Minibinder design against human C11orf68

The target was the human UPF0696 protein C11orf68.

Target sequence: EDGFTAEHLAAEAMAADMDPWLVFDARTTPATELDAWLAKYPPSQVTRYGDPGSPNSEPVGWIAVYGQGYSPNSGDVQGLQAAWEALQTSGRPITPGTLRQLAITHHVLSGKWLMHLAPGFKLDHAWAGIARAVVEGQLQVAKVSPRAKEGGRQVICVYTDDFTDRLGVLEADSAIRAAGIKCLLTYKPDVYTYLGIYRANRWHLCPTLYESRFQLGGSARGSRVLDRANNVELT

Starting binder sequence: DPEEVEKLIEKLIELIERALERARRLAEEGRVDEAKWLLIKAIIIAYIYAELTGDPELVREVLREAVEILREIAEKTGDPKAEEALKLAEEALKSVE

Folding the sequences together gives this model.
């Protein structure tokens, strides 16, 4: 629009990251407590700013589940940031290959499958399935946004540890589908987020690397996955 | 619109201040990974500010604060993750000075 849409999105994302999170951490909490926690904090009822009548009285930025084996993998983000600044002043072209190479060089390799769902039963059911898959070890970590006052779609993010490991990303897609998720999924590497690169960016980069569409009666994985960068089907 | 730009700038500064304050509190509580995460976010926002305004000084200021916080964590805890993060932050600060 006026050229500041990406900056506004980054600011809003940062605010959510900095507000408190509601976390079920399987590393310190018995799996038998998960169902009660899910019932107490359904994402369609947890409000962003602690509205009256919601289960939370304070702002909540994210609702998250950490798996038993979750180990944060931040990589060399500070080196990544410095190299990115140097690249921007160098006059060399900035392309998707450039971002991939920066991510590899600095070991900032995580990424996430995203799904957008309206508040209500479908969202809460999808989240519960994902949360169980994380606690059971099929997935590593996931988060879901709380209910916004305006009632827009909410997002579930399911993380993987290496966007360059295509098989690992596809295995995460399969685990999501095994949890009964049928909606469109898009995959975005975290390197774009760490560099503040969103859809409306001045380099015209596309942060979406893959799309996954549910396919009834298709492959064993239950989905068709498209590589957006090369416009080729992976499955 | 100059008024929208000014509002965005004020928001970016506020977010940086919140992130640094909370990172310091988390560091005092020994929550190294969470503090590091917030310092990374503050640095990201500082770069966005520099791009928007053309003024890189905030990046240097945020990196100096991050180095200070990481040094305190490393000294108090001896945590290898804090020592590594400190080294990387010092290198980043050196590269922009």
């Amino acid at each position: 629009e006026d050229g500041f849409t990406a900056e506004h999105l980054a600011a809003e994302a940062m605010a959510a990251d900095m507000d408190p999170w509601l976390v079920f951490d399987a590393r310190t909490t018995p799996a038998t407590e998960l169902d009660a926690w899910l019932a107490k904090y359904p994402p369609s009822q947890v409000t962003r700013y602690g509205d009256p009548g919601s289960p939370n009285s304070e702002p909540v930025g994210w609702i998250a589940v950490y798996g038993q084996g979750y180990s944060p993998n931040s990589g060399d983000v500070q080196g990544l940031q410095a190299a990115w600044e140097a690249l921007q002043t160098s006059g060399r072209p900035i392309t998707p290959g450039t971002l991939r190479q920066l991510a590899i060089t600095h070991h900032v390799l995580s990424g996430k499958w995203l799904m957008h769902l309206a508040p209500g039963f479908k969202l809460d059911h999808a989240w519960a399935g994902i949360a169980r898959a994380v606690v059971e070890g099929q997935l590593q970590v996931a988060k879901v946004s709380p209910r916004a006052k305006e009632g827009g779609r909410q997002v579930i993010c399911v993380y993987t540890d290496d966007f360059t490991d295509r098989l690992g990303v596809l295995e995460a897609d399969s685990a999501i589908r095994a949890a009964g998720i049928k909606c469109l999924l898009t995959y975005k590497p975290d390197v774009y987020t760490y560099l503040g690169i969103y859809r409306a960016n001045r380099w015209h980069l596309c942060p979406t690397l893959y799309e996954s569409r549910f396919q009834l009666g298709g492959s064993a994985r239950g989905s068709r996955v498209l590589d957006r960068a090369n416009n080729v089907e992976l499955t | 619109d100059p008024e929208e730009v000014e509002k965005l700038i004020e928001k970016l500064i506020e977010l940086i201040e919140r992130a640094l304050e909370r990172a310091r509190r988390l560091a005092e509580e020994g929550r190294v990974d969470e503090a590091k995460w917030l310092l990374i976010k503050a640095i990201i926002i500082a770069y966005i500010y520099a791009e928007l305004t053309g003024d890189p000084e905030l990046v240097r200021e945020v990196l100096r604060e991050a180095v200070e916080i990481l040094r305190e964590i490393a000294e108090k805890t001896g945590d290898p993750k804090a020592e590594e993060a400190l080294k990387l932050a010092e290198e980043a600060l050196k590269s922009v000075e």

Every structure, gain, loss and neutral effect described here was estimated by computation rather than measured.

Candidate 1. With R18F+R22I+I44S+I45F, the binder was predicted to bind just as poorly as the starting design. Two arginines in binder helix 1 became hydrophobic, and adjacent isoleucines in helix 2 became a small polar residue and an aromatic one. Neither design could be placed reliably on the target, so there were no contacts to compare. The starting design remained the current lead.

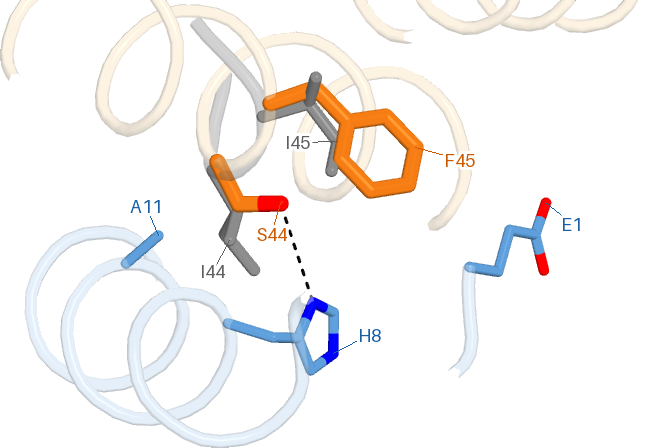
I44S+I45F near target Glu1, His8 and Ala11, with the old binder laid onto the new pose, old side chains gray, new ones orange and target residues blue. Throughout, dashed lines are the polar contacts of just the one model drawn; the text follows the consensus of the predictions, so the two can differ.

Candidate 2. The predicted interface for V5K+K7E+E17R+I43R+L52M was far better than that of the current lead. The binder now took up a definite position. In helix 2, its Arg43 formed a salt bridge with target Glu85 and hydrogen bonds to target Gln81, which an isoleucine side chain cannot do. Binder Met52 lay against target Phe4 and Glu7, and binder Lys5 also met that phenylalanine, while binder Glu7 and Arg17 made no lasting contact. The polar bonds and the packing may both have helped, but no mutation was isolated. All five were carried forward.

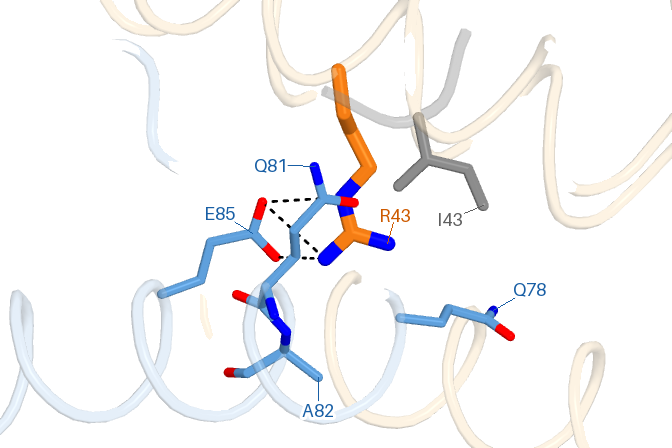
I43R with target Gln78, Gln81, Ala82 and Glu85.

Candidate 3. In the L63M+A92L variant, the binder's modelled hold on the target was far weaker. Binder Ala92, in helix 4, had rested on target Ala82, and leucine reached target Gln81 and Glu85 as well. Binder position 63, in helix 3, lost its faint contact with that glutamate, and binder Ile40 and Arg43 each lost a hydrogen bond to target Gln81. The bulkier Leu92 may have disturbed a close fit between helices. Neither mutation was kept.

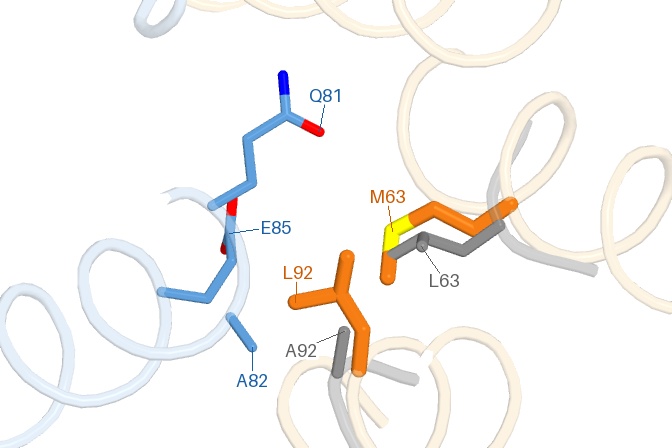
L63M+A92L with target Gln81, Ala82 and Glu85.

Candidate 4. With R43Y+Y47L, the binder was expected to bind much less avidly. In helix 2, binder Tyr47 had lain against target Gln81, Trp84, Glu85 and Leu195, hydrogen bonding to the glutamate and to the glutamine's backbone. Leucine, lacking both ring and hydroxyl, only grazed target Glu85. Binder Tyr43 could hydrogen bond to that glutamate but had no charge to preserve the salt bridge. Either loss could have mattered, and both mutations were dropped.

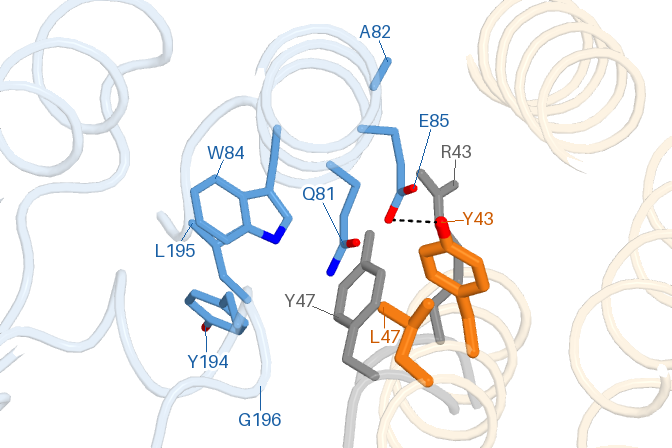
R43Y+Y47L with target Gln81, Trp84, Glu85, Leu195 and their neighbours.

Candidate 5. The computed interface for L63M+V67L was likely slightly better than that of the current lead. In helix 3, binder Leu63 had only brushed target Glu85, whereas the longer, more flexible methionine settled against it. Binder position 67 had no stable target contact with either side chain. The added packing may have outweighed a few losses elsewhere, including the bond from binder Arg43 to the backbone of target Gln81. This candidate became the current lead.

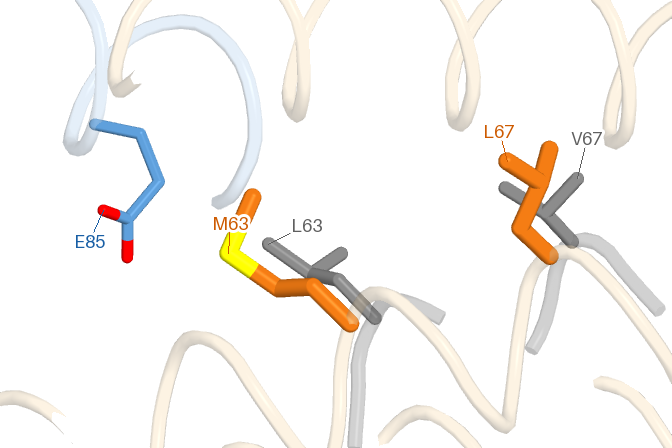
L63M+V67L with target Glu85.

Candidate 6. In the L67V+A85R variant, the predicted hold on the target was weaker. Binder Arg85, in helix 4, kept alanine's backbone hydrogen bond to target Gln78 and added packing against it, while binder Val67 stayed out of the interface. The contacts did not explain the decline, and the pair was discarded.

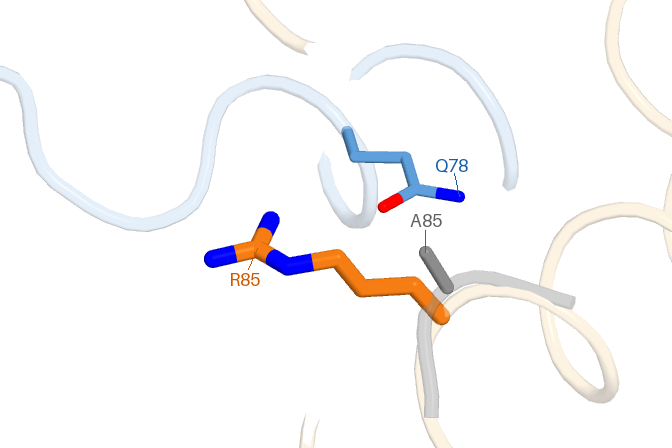
A85R with target Gln78.

Candidate 7. With L67V+A92R, the binder was predicted to bind less avidly. Binder Arg92 touched target Ala82 as alanine had, but found no partner for its charge. The salt bridge from binder Lys11 to target Glu12 disappeared, as did the contact of binder Met63 with target Glu85 and the bond from binder Ala85 to target Gln78. A large residue at binder position 92 may again have shifted the fit. The current lead stood.

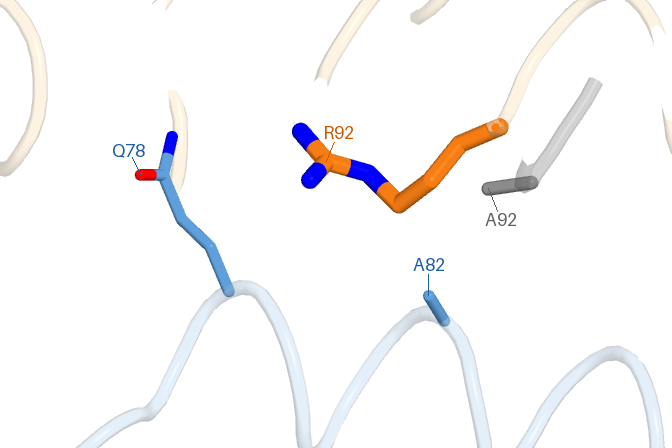
A92R with target Gln78 and Ala82.

Candidate 8. The modelled interface for K5V was likely about equal to that of the current lead. At this position in binder helix 1, valine lay against target Phe4 just as lysine had. The ring apparently needed only a hydrocarbon surface, which either side chain could supply, suggesting that V5K had contributed little to candidate 2. Binder Lys5 was retained.

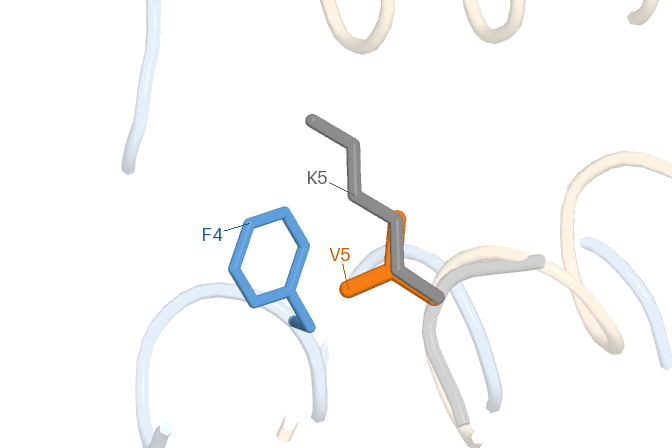
K5V with target Phe4.

Candidate 9. In the K36I+L88R+S95A variant, the computed hold on the target was essentially unchanged. Binder Arg88, in helix 4, exchanged leucine's contact with target Gln78 for one with Gly79 and a salt bridge to Asp76. Binder Ile36, in helix 2, met target Gln78 more fully than lysine had, and binder Ala95 preserved serine's contacts with target Ala86 and Thr89. A salt bridge and backbone hydrogen bonds were lost elsewhere, perhaps cancelling the gains. None of the mutations was kept.

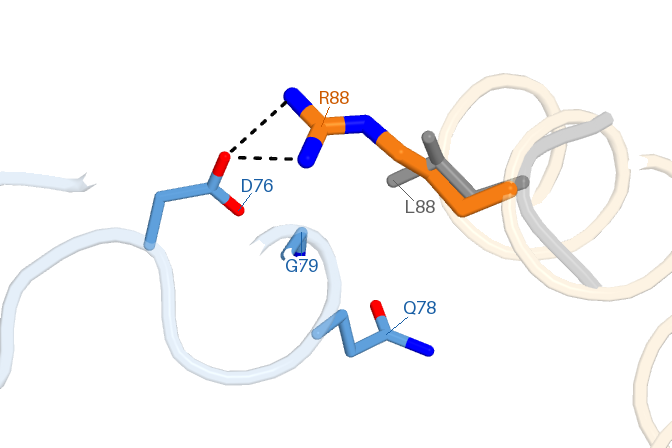
L88R with target Asp76, Gln78 and Gly79.

Candidate 10. With R43K, the binder was predicted to bind slightly more avidly. Binder Lys43 kept the salt bridge to target Glu85 and the contact with target Gln81, and now also packed against the glutamate. Binder Val96 gained a contact with target Thr89. The slimmer lysine may have delivered the same charge with a closer fit. This candidate became the current lead.

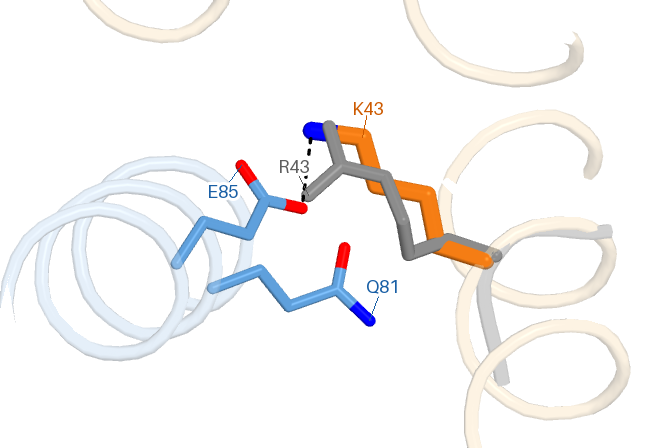
R43K with target Gln81 and Glu85.

Candidate 11. The predicted interface for V32L+K43R+L67V was likely on a par with that of the current lead. Binder Arg43 maintained the salt bridge to target Glu85 without lysine's extra packing. Binder positions 32 and 67 made no persistent target contact before or after. Keeping the positive charge seemed largely sufficient here, and the current lead was unchanged.

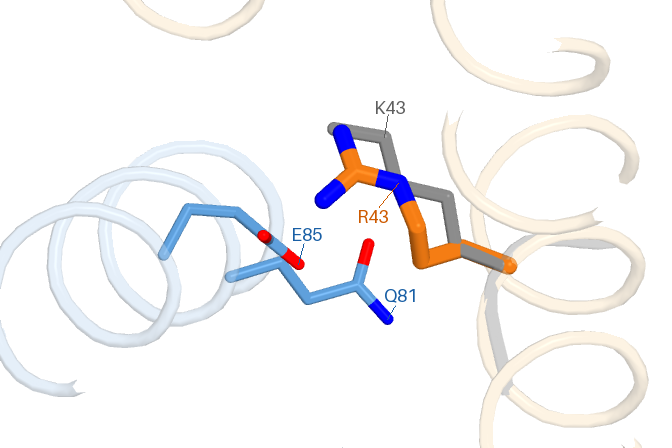
K43R with target Gln81 and Glu85.

Candidate 12. In the L67V variant, the binder's expected hold on the target was about the same. Neither side chain engaged the target. This pointed tentatively to L63M as the useful part of candidate 5, and to A85R and A92R as the liabilities in candidates 6 and 7. Binder Leu67 stayed.

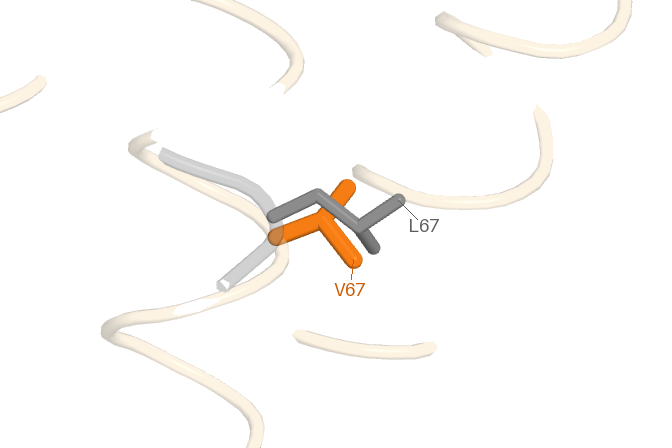
L67V, with no target residue close enough to be drawn.

Candidate 13. With K43R+L67V+L70I, the binder was modelled as binding less avidly. Binder Arg43 still paired with target Glu85 but no longer packed against it, and binder Val96 lost contact with target Thr89. Binder position 70, in helix 3, only skimmed target Gln78 as either residue. Comparison with candidate 11 cast suspicion on isoleucine, whose branching near the backbone suits helices less well, but the contacts did not settle the cause. The mutations were dropped.

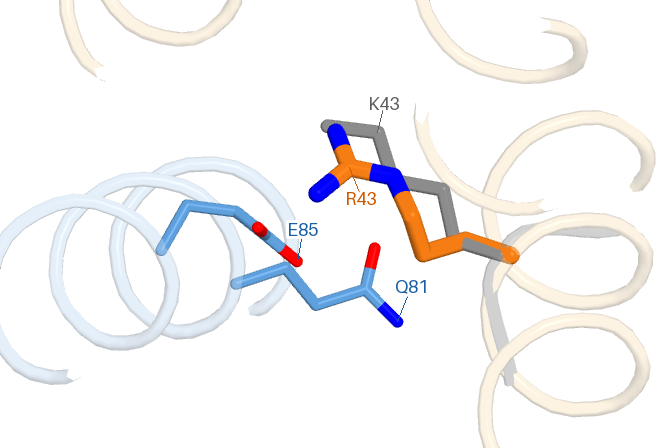
K43R with target Gln81 and Glu85.

Candidate 14. The computed interface for K43R+L67V+A92V was far worse than that of the current lead. Binder Val92 reached beyond target Ala82 to Glu85, and that glutamate lost both its salt bridge to binder position 43 and its contact with binder Met63. Binder Ile40 also lost its bond to target Gln81, and binder Ile44 left target Met14. Since candidate 11 had tolerated the other two mutations, crowding by valine was the likeliest cause. Nothing was carried forward.

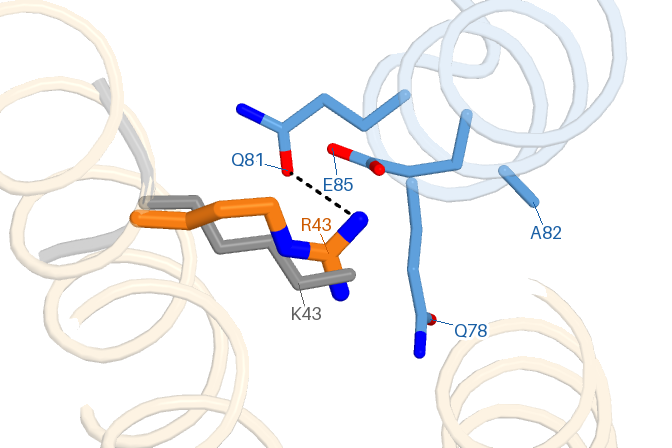
K43R with target Gln78, Gln81, Ala82 and Glu85.

Candidate 15. In the K43R+M63I+L67V variant, the predicted hold on the target was about unchanged. Binder Ile63 rested against target Glu85 as methionine had, and binder Arg43 retained the salt bridge. Methionine was evidently not the only side chain able to supply this packing. The current lead remained in place.

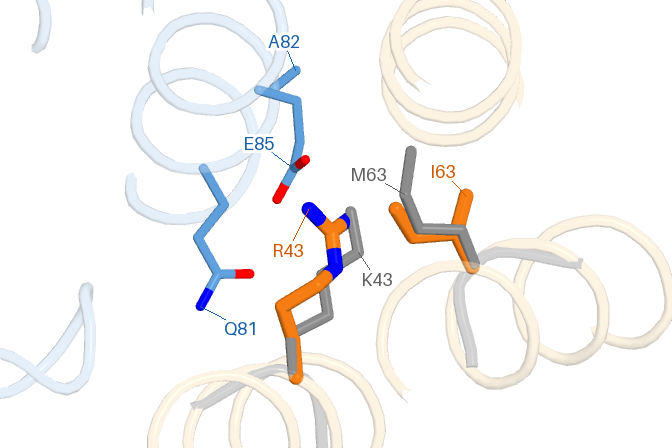
K43R+M63I with target Gln81, Ala82 and Glu85.

The best design overall was candidate 10, which differed from the start by V5K+K7E+E17R+I43K+L52M+L63M+V67L. Its interface was confidently modelled and was predicted to be far better than that of the starting design.

Final binder sequence: DPEEKEELIEKLIELIRRALERARRLAEEGRVDEAKWLLIKAKIIAYIYAEMTGDPELVREVMREALEILREIAEKTGDPKAEEALKLAEEALKSVE

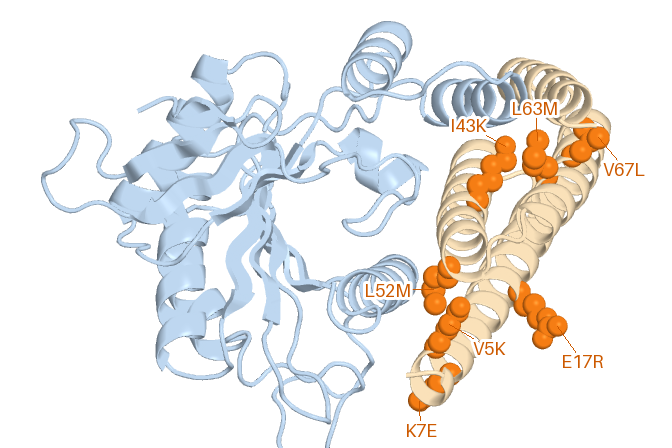
The whole final complex, with the target pale blue, the binder pale orange and side chains that differ from the start as orange spheres.

The predictions favored a binder fitted closely to the target helix bearing Gln81, Ala82 and Glu85. On the binder, this meant a positive side chain at position 43, with lysine slightly ahead of arginine, and probably Tyr47 for aromatic packing and a hydrogen bond. Methionine or isoleucine suited binder position 63, and small Ala92 suited the approach to target Ala82.

Elsewhere in the final model, binder Leu15, Leu38, Ile44 and Ile45 gave hydrophobic cover to target Met14 and Met18, and binder Lys5 and Met52 met target Phe4. Binder Trp37 and Ile48 lay against target Tyr194 and Tyr198, respectively. Binder Arg18, Lys41 and Glu51 supplied opposite charges for target Asp19, Asp17 and Arg202. Of these binder positions, only 5 was varied alone, and it also accepted valine.

The predictions argued against enlarging binder Ala92, or losing the charge at 43 together with Tyr47, and more tentatively against A85R and L70I. Added contacts tended to bring no predicted benefit when the existing bonds to target Gln81 and Glu85 were disturbed.